# Nanobody design against a Neoroseomonas DUF306 domain-containing protein

Target, a DUF306 domain-containing protein from Neoroseomonas: MPLSRRSAMLACLALTAAPAAFAQAPSNLSGHWRTDAIGAARLPATPHPDITFGAEGRAYGSSGCSRFMGGFTLDGAALRFDPIAGTRMACEPPAMEVEQRFLDALAAVRGWRLEGPALLLTDGTGATVLRLLRAEAG

Starting nanobody (numbered sequentially, as is the target): QVKLEESGGGLVQAGGSLRLSCAASGRTFSIELMGWFRQTPGKERELVAAISWSNGGTHYADSVKGRFTISRDNAKSTVYLQMNSLKPEDTAVYYCAALLEGDPDQYWGPGTQVTVSS

Folding the sequences together gives this model.
Amino acid sequence: MPLSRRSAMLACLALTAAPAAFAQAPSNLSGHWRTDAIGAARLPATPHPDITFGAEGRAYGSSGCSRFMGGFTLDGAALRFDPIAGTRMACEPPAMEVEQRFLDALAAVRGWRLEGPALLLTDGTGATVLRLLRAEAG
Amino acid sequence: QVKLEESGGGLVQAGGSLRLSCAASGRTFSIELMGWFRQTPGKERELVAAISWSNGGTHYADSVKGRFTISRDNAKSTVYLQMNSLKPEDTAVYYCAALLEGDPDQYWGPGTQVTVSS
């Protein structure tokens, strides 16, 4: 187990994230990120899904051809997304395939870490499911 | 920029119904997606329902499917949440949220309290 091994073993049925229920991401996670790779595969030039980690545990962005919103919970390096709502826009197959891969990856996320300029979102085995780079502030 | 304002919250008996409204004002022509989040005392917040502004497609959390219905009135820039068969577990502050075309920010309102008594 990585750095978040402390005392997470206490409460079973009561969600152990209770005191950290304010899911405000730390400054090195919060903000706007653009997807560089899903799993091991780098993305083509377009589309590049993006996600913002916003206030009060709200996540939102673009999945490629659709806009989405949802929530996340954060406890140290542990990260989990609630089910995501999106606009489900019809678009050309390359973008629809990227969208499906992105949303599947979000559902699998269980942790995060930084590696240089990249944000790596990882699944329950520690494998990277999303690699992102900071997007420019708009 | 948009301003969101919720209404329709209150106290209701278990099994009852409430209808929440969220009126948007400002740059409402850019709305792409609107929805409802709730924050339950002692629990994490959750996305409850959302509706696509262009095609009317909807999304519901599993905990509310079959009981809640989201709808929209594009002319009034308003989204509604019809909540039927309410349970004490639905007690929460309900927040309206919106995403606008070309705007990286998510907008949300101040919230409205819903209390379901047993």

All structures here are models, so every effect on binding is a prediction rather than a measurement.

## The CDR loops and the target's M69 strand

The L99M variant is predicted to bind about as tightly as the starting design. Binder L99, in CDR3, rests against target Y60, R67, F68 and M69. Methionine keeps most of this patch but trades target F68 for G61, so a flexible hydrophobic side chain of similar size seems to serve equally well. The parent sequence keeps its leucine.

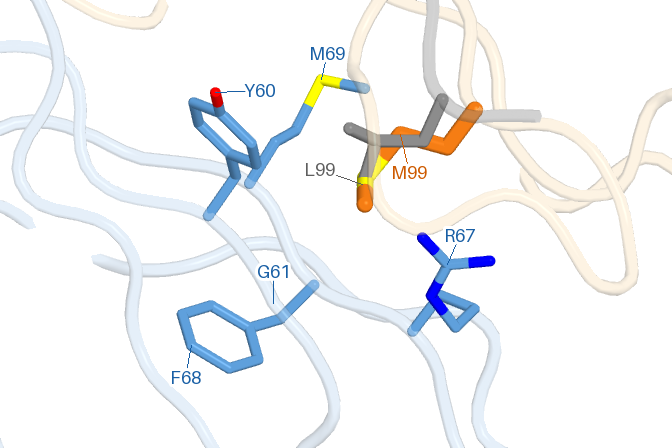
L99M, with the old side chain in gray, the new one in orange, and target Y60, G61, R67, F68 and M69 in blue. In every panel, a dashed line is a polar contact in that particular model; the text follows the consensus of the predictions, so the two can differ.

With L33Q, computed binding goes down sharply. Binder L33, in CDR1, lies against F68 and M69 on a target strand and G86 and T87 on a target loop. The glutamine variant has no reliably modeled binding mode, probably because a polar amide is a poor fit for this largely nonpolar site.

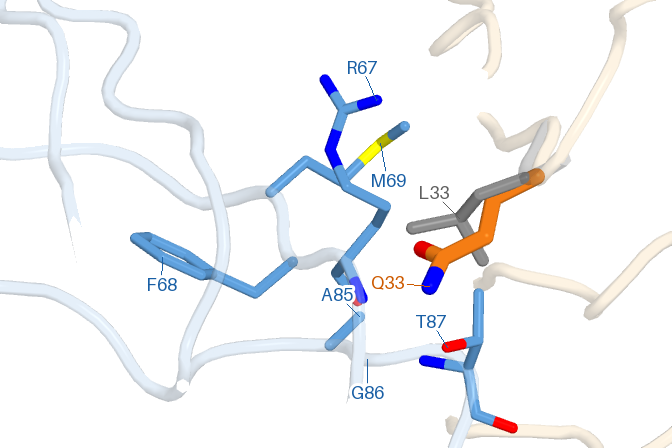
L33Q, overlaid on the parent's pose, with target R67 to M69 and A85 to T87.

S52P/H59F, a pair of CDR2 replacements, outperforms the parent sequence in silico. Proline touches target T87 just as serine did, while phenylalanine keeps the histidine's contact with target A85 and adds P83. A nonpolar ring plausibly suits these proline and alanine surfaces, and P52 may stiffen the binder loop, but their contributions cannot be separated. This variant becomes the parent sequence.

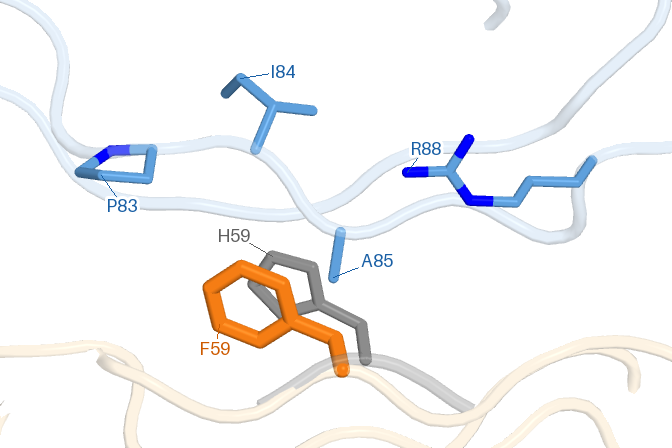
H59F beside target P83, I84, A85 and R88.

G35I/L99I is predicted to bind much more weakly. In the parent sequence, G35 of CDR1 only grazes target M69, and L99 covers the neighboring patch. The variant cannot be placed on the target with confidence. Isoleucine might crowd the space at position 35, or its branch near the backbone might fit poorly at 99; either could be responsible.

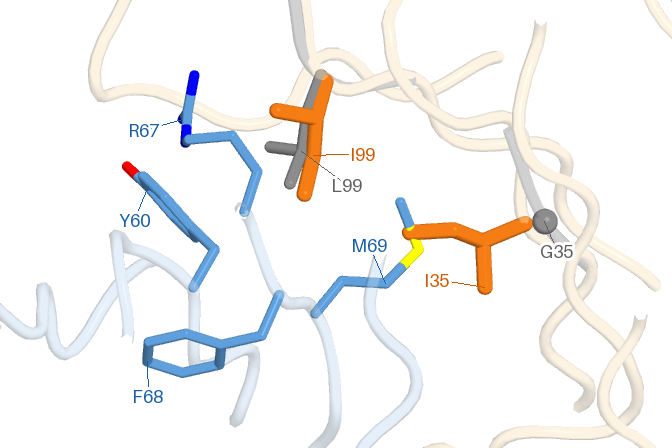
G35I/L99I, superimposed on the parent's pose, with target Y60, R67, F68 and M69.

Computed binding goes down with L33I/G102D. Binder I33 still meets target M69, G86 and T87 but loses F68, and binder A97 loses its contact with M69. The new CDR3 aspartate only brushes target R67, forming no salt bridge, where the glycine had no consistent contact. A poorer fit around position 33 is one possible cause, and the loss of a flexible glycine is another.

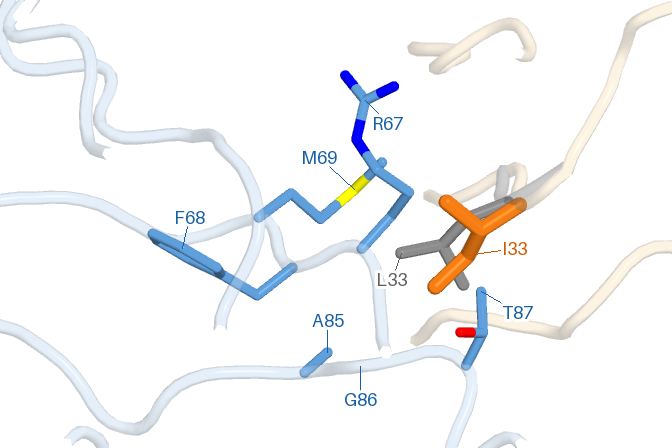
L33I with target R67 to M69 and A85 to T87.

## The base of CDR3 and the neighboring loops

The A97D variant is predicted to bind much more tightly. Binder A97, at the base of CDR3, touches only target M69. Aspartate keeps that contact and also reaches target R58, forming a salt bridge. Nearby, binder Q106 gains contact with M69 as framework residue F37 loses it. Pairing a carboxylate with the arginine is the likeliest source of the gain, and D97 joins the parent sequence.

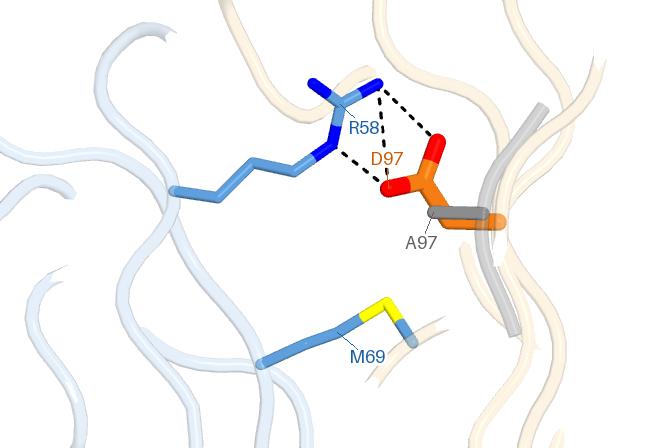
A97D with target R58 and M69.

P52H underperforms in silico. Histidine touches target T87 as proline does, but contacts disappear elsewhere: binder L33 loses target G86, L99 loses F68, and Q106 loses M69. Since serine and proline are both compact, the larger ring may be nudging the binder out of its close fit.

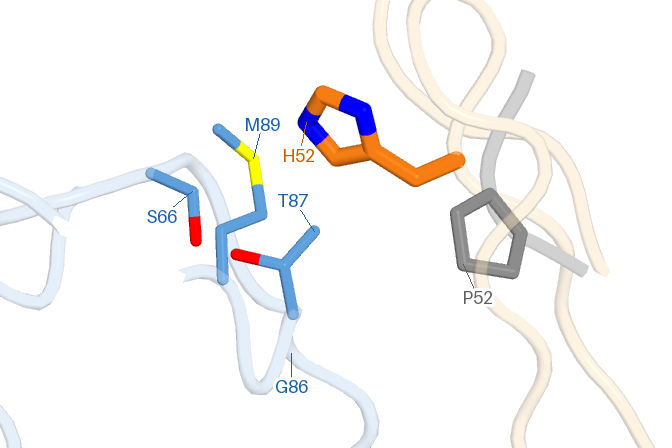
P52H with target S66, G86, T87 and M89.

For L33A, computed binding goes down steeply, and the models settle on no dependable complex. A methyl group presumably cannot fill the space that leucine occupies between the target's F68/M69 strand and G86/T87 loop. Taken with the glutamine result, this suggests that binder position 33 needs both bulk and nonpolar character.

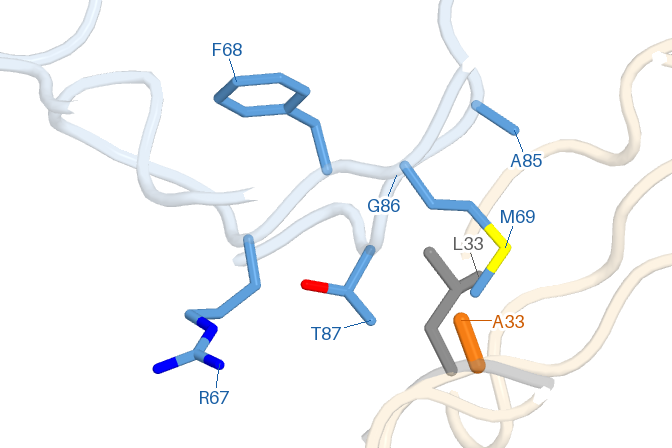
L33A with target R67 to M69 and A85 to T87.

The CDR2 replacement G57W is predicted to bind more weakly. Binder G57 makes no lasting contact, whereas tryptophan lies against target R88; meanwhile, binder Q106 loses target M69. Aromatic rings often pair well with arginine, and these contacts do not clearly explain the decline. Such a large side chain may simply be hard to accommodate here.

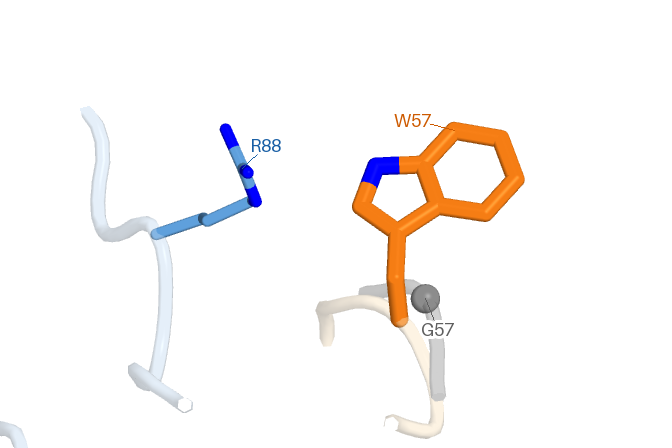
G57W next to target R88.

## CDR1 and the center of the interface

G35A/L99F underperforms by a wide margin in silico. No trustworthy pose emerges to compare with the parent's, in which binder G35 and L99 both border target M69. Even a methyl group could be too much at position 35, or a rigid phenyl ring could be too large for the patch that accepts leucine and methionine. The pair does not distinguish these explanations.

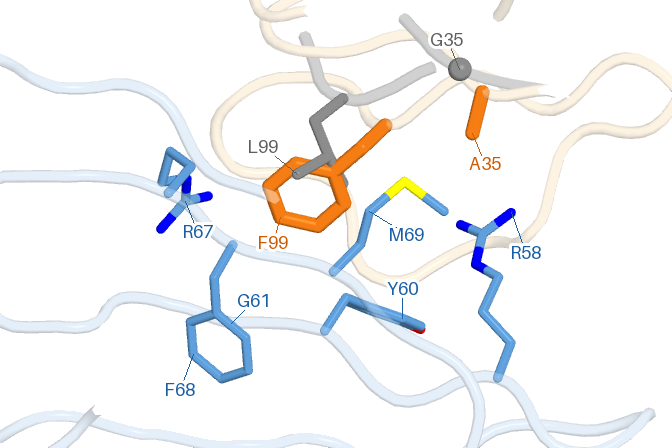
G35A/L99F with target R58, Y60, G61, R67, F68 and M69.

With E32D/L33P in CDR1, computed binding goes far down. Binder E32 forms a salt bridge with target R67 in the parent sequence, right beside the nonpolar contacts of L33. The variant's placement is too uncertain to show what survives. Aspartate keeps the charge but has a shorter reach, while proline removes leucine's projecting side chain and constrains the backbone, so both could contribute.

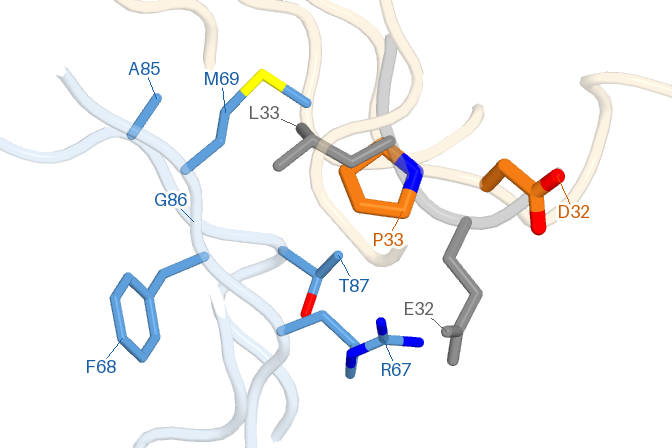
E32D/L33P, laid over the parent's pose, with target R67 to M69 and A85 to T87.

The L33F/A98S variant is predicted to bind far more weakly, and it has no convincing modeled pose. Phenylalanine is nonpolar like the binder's L33, but may be too broad for the site beside target F68 and M69. Serine also adds a hydroxyl in CDR3, where binder A98 lightly touches target M69, so the ring cannot be singled out.

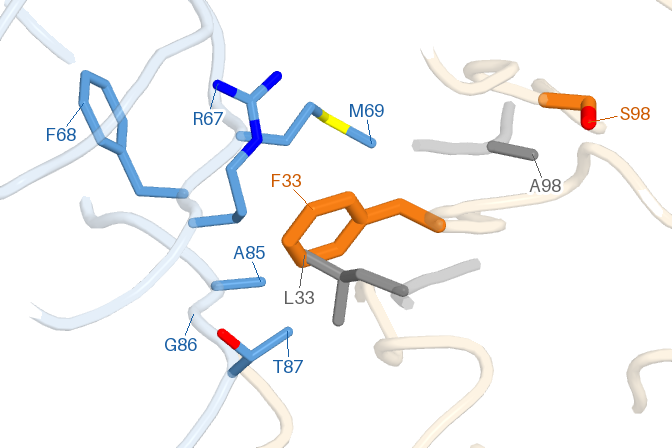
L33F/A98S with target R67 to M69 and A85 to T87.

L33F/F59W underperforms severely in silico, again without a reliable binding mode. Binder F59 lies along target P83, I84 and A85 in the parent sequence, and tryptophan could be too large there. However, both variants containing L33F fare similarly, which points tentatively to the shared replacement and leaves the effect of W59 unknown.

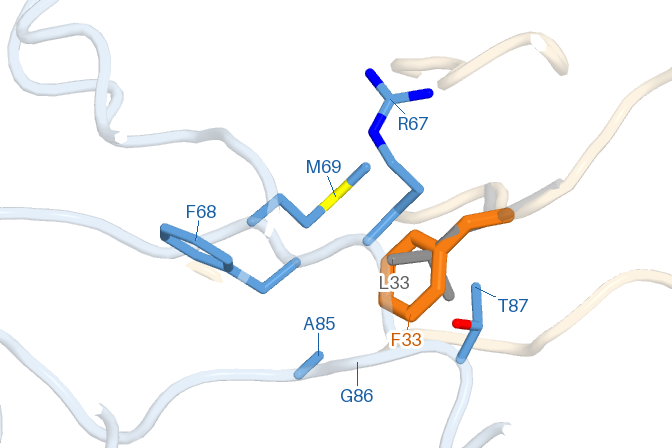
L33F, overlaid on the parent's pose, with target R67 to M69 and A85 to T87.

## The target's R58/Y60 patch and P83 to R88 loop

Computed binding goes down drastically with D97E/Q106R. In the parent's CDR3, D97 pairs with target R58 and Q106 contacts target Y60 and M69. The variant yields no dependable arrangement. The longer glutamate may be misaligned for the salt bridge, and the new arginine may repel target R58 or compete for the binder's own carboxylate.

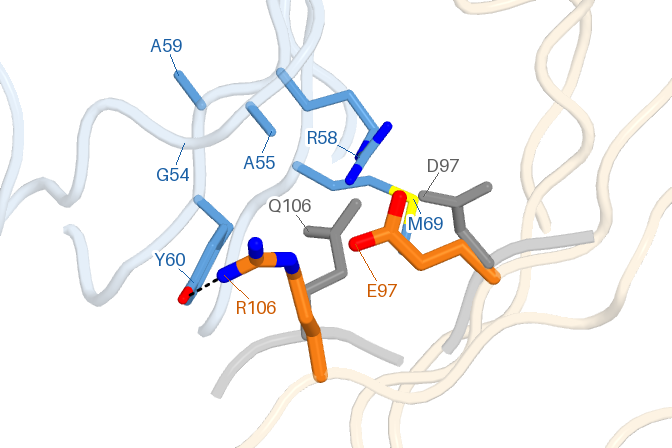
D97E/Q106R with target G54, A55, R58, A59, Y60 and M69.

G57N/Q106M is predicted to bind more tightly. Binder N57 reaches target R88, which glycine did not steadily contact, and M106 keeps the glutamine's contacts with target Y60 and M69 while adding R58. Methionine plausibly suits the tyrosine ring, the target's methionine and the nonpolar stem of the arginine. Tryptophan at binder position 57 also reached R88, so that contact alone is no guarantee of a gain. Neither replacement is tested by itself, and both enter the parent sequence.

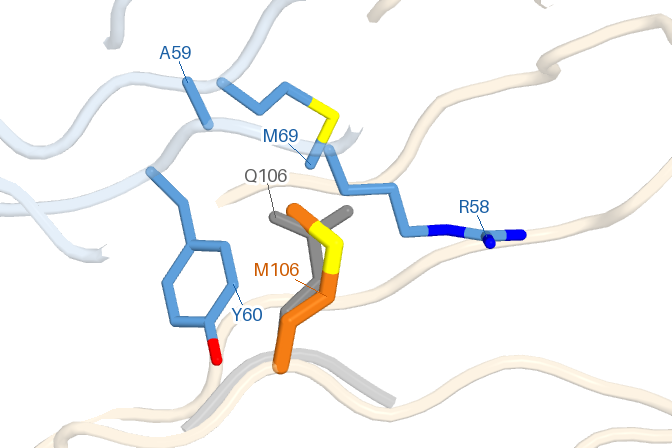
Q106M with target R58, A59, Y60 and M69.

P52R/F59H underperforms in silico. Binder R52 gives up proline's contact with target T87 and hydrogen-bonds to the backbone of target R67, while H59 touches target P83 and A85 but not I84. Elsewhere, binder L33 loses target T87, N55 loses its hydrogen bond to the T87 backbone, and N57 loses target R88. The new hydrogen bond apparently does not compensate for a looser hold on this loop. That fits the idea that position 52 needs a compact residue, although the return to H59 may contribute.

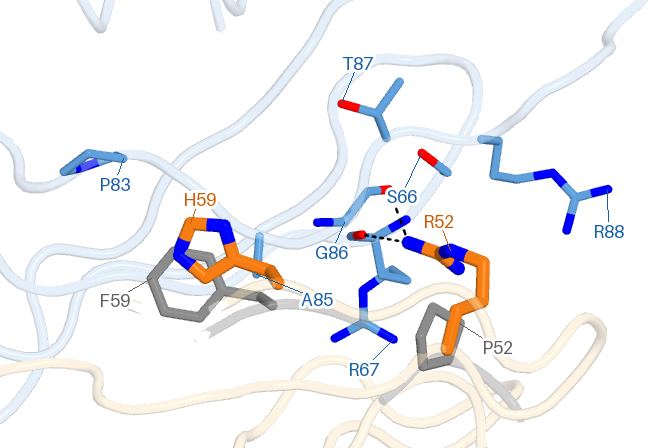
P52R/F59H with target S66, R67, P83 and A85 to R88.

The G35L variant is predicted to bind much more weakly, with no credible pose on the target. This replacement isolates binder position 35, where glycine just skims target M69. Together with the isoleucine and alanine variants, it suggests that the absence of a side chain leaves room for the target's methionine or for the binder's own packing.

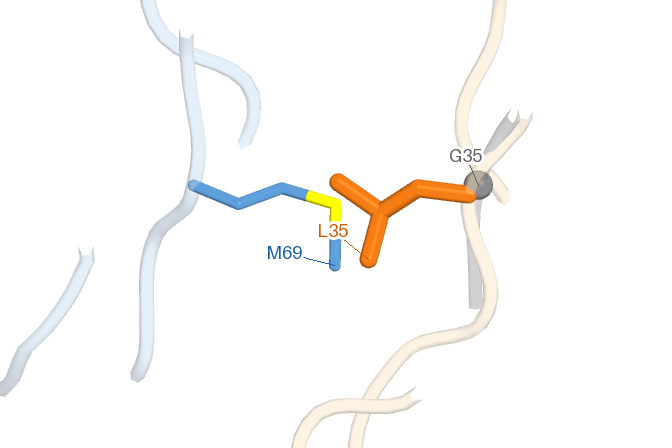
G35L, superimposed on the parent's pose, with target M69.

With F59Y/D97S, computed binding goes down. Binder Y59 keeps target P83 and A85 but loses I84. Binder S97 makes only glancing contact with target R58 and M69, and the salt bridge is gone, although binder F37 regains M69. Given the result for A97D, losing the charge is the likelier cause, but the tyrosine hydroxyl may also carry a cost.

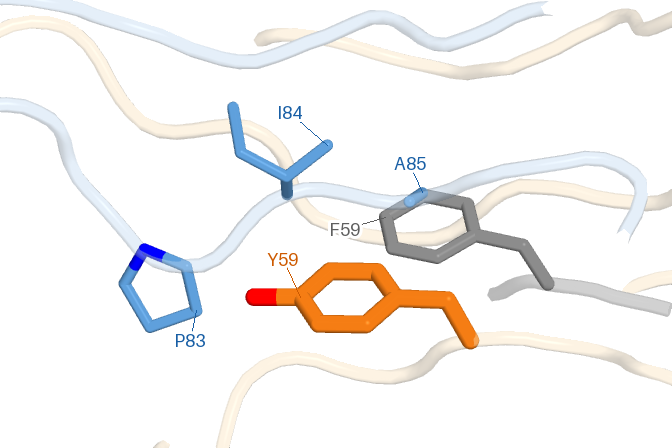
F59Y beside target P83, I84 and A85.

## The overall interface

The best design carries S52P/G57N/H59F/A97D/Q106M. It is predicted to bind much more tightly than the starting nanobody, and its interface is modeled with confidence.

Final sequence: QVKLEESGGGLVQAGGSLRLSCAASGRTFSIELMGWFRQTPGKERELVAAIPWSNGNTFYADSVKGRFTISRDNAKSTVYLQMNSLKPEDTAVYYCDALLEGDPDMYWGPGTQVTVSS

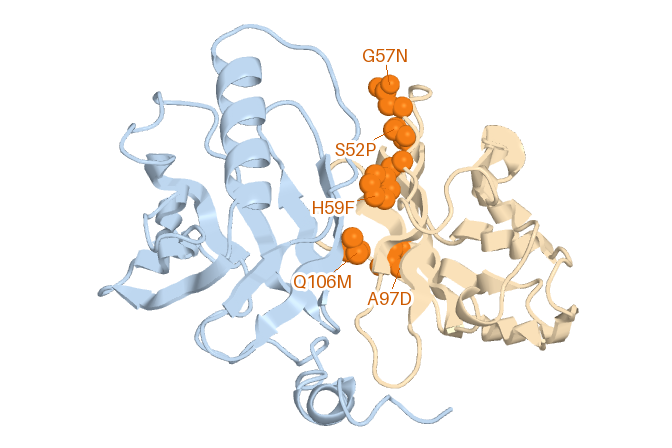
The final complex, with the target in pale blue, the binder in pale orange, and side chains that differ from the start as orange spheres.

The predictions favor a closely fitted nonpolar center around target M69. Leucine is the preferred residue at binder position 33, leucine or methionine serves at 99, and glycine is favored at 35. Binder framework residue L47 also contacts M69, though it is never varied.

Beside this center, the models favor acidic partners for the target's arginines. Binder D97 pairs with target R58, the clearest gain from a single replacement, and binder E32 pairs with target R67, which also hydrogen-bonds with the binder's CDR3 through backbone atoms. Binder M106 covers target R58, Y60 and M69. Along the target's P83 to R88 loop, the favored combination is a compact P52, a modestly sized N57 and a nonpolar aromatic F59, although the evidence for these and for M106 comes largely from paired replacements.

The predictions argue against shrinking binder L33 or making it polar, adding bulk at 35, placing large side chains at 52 or 57, and removing the charge at 97. Paired replacements also suggest caution with aromatic rings at 33 or 99, a change in the length of either acidic side chain, and a positive charge at 106, close to target R58.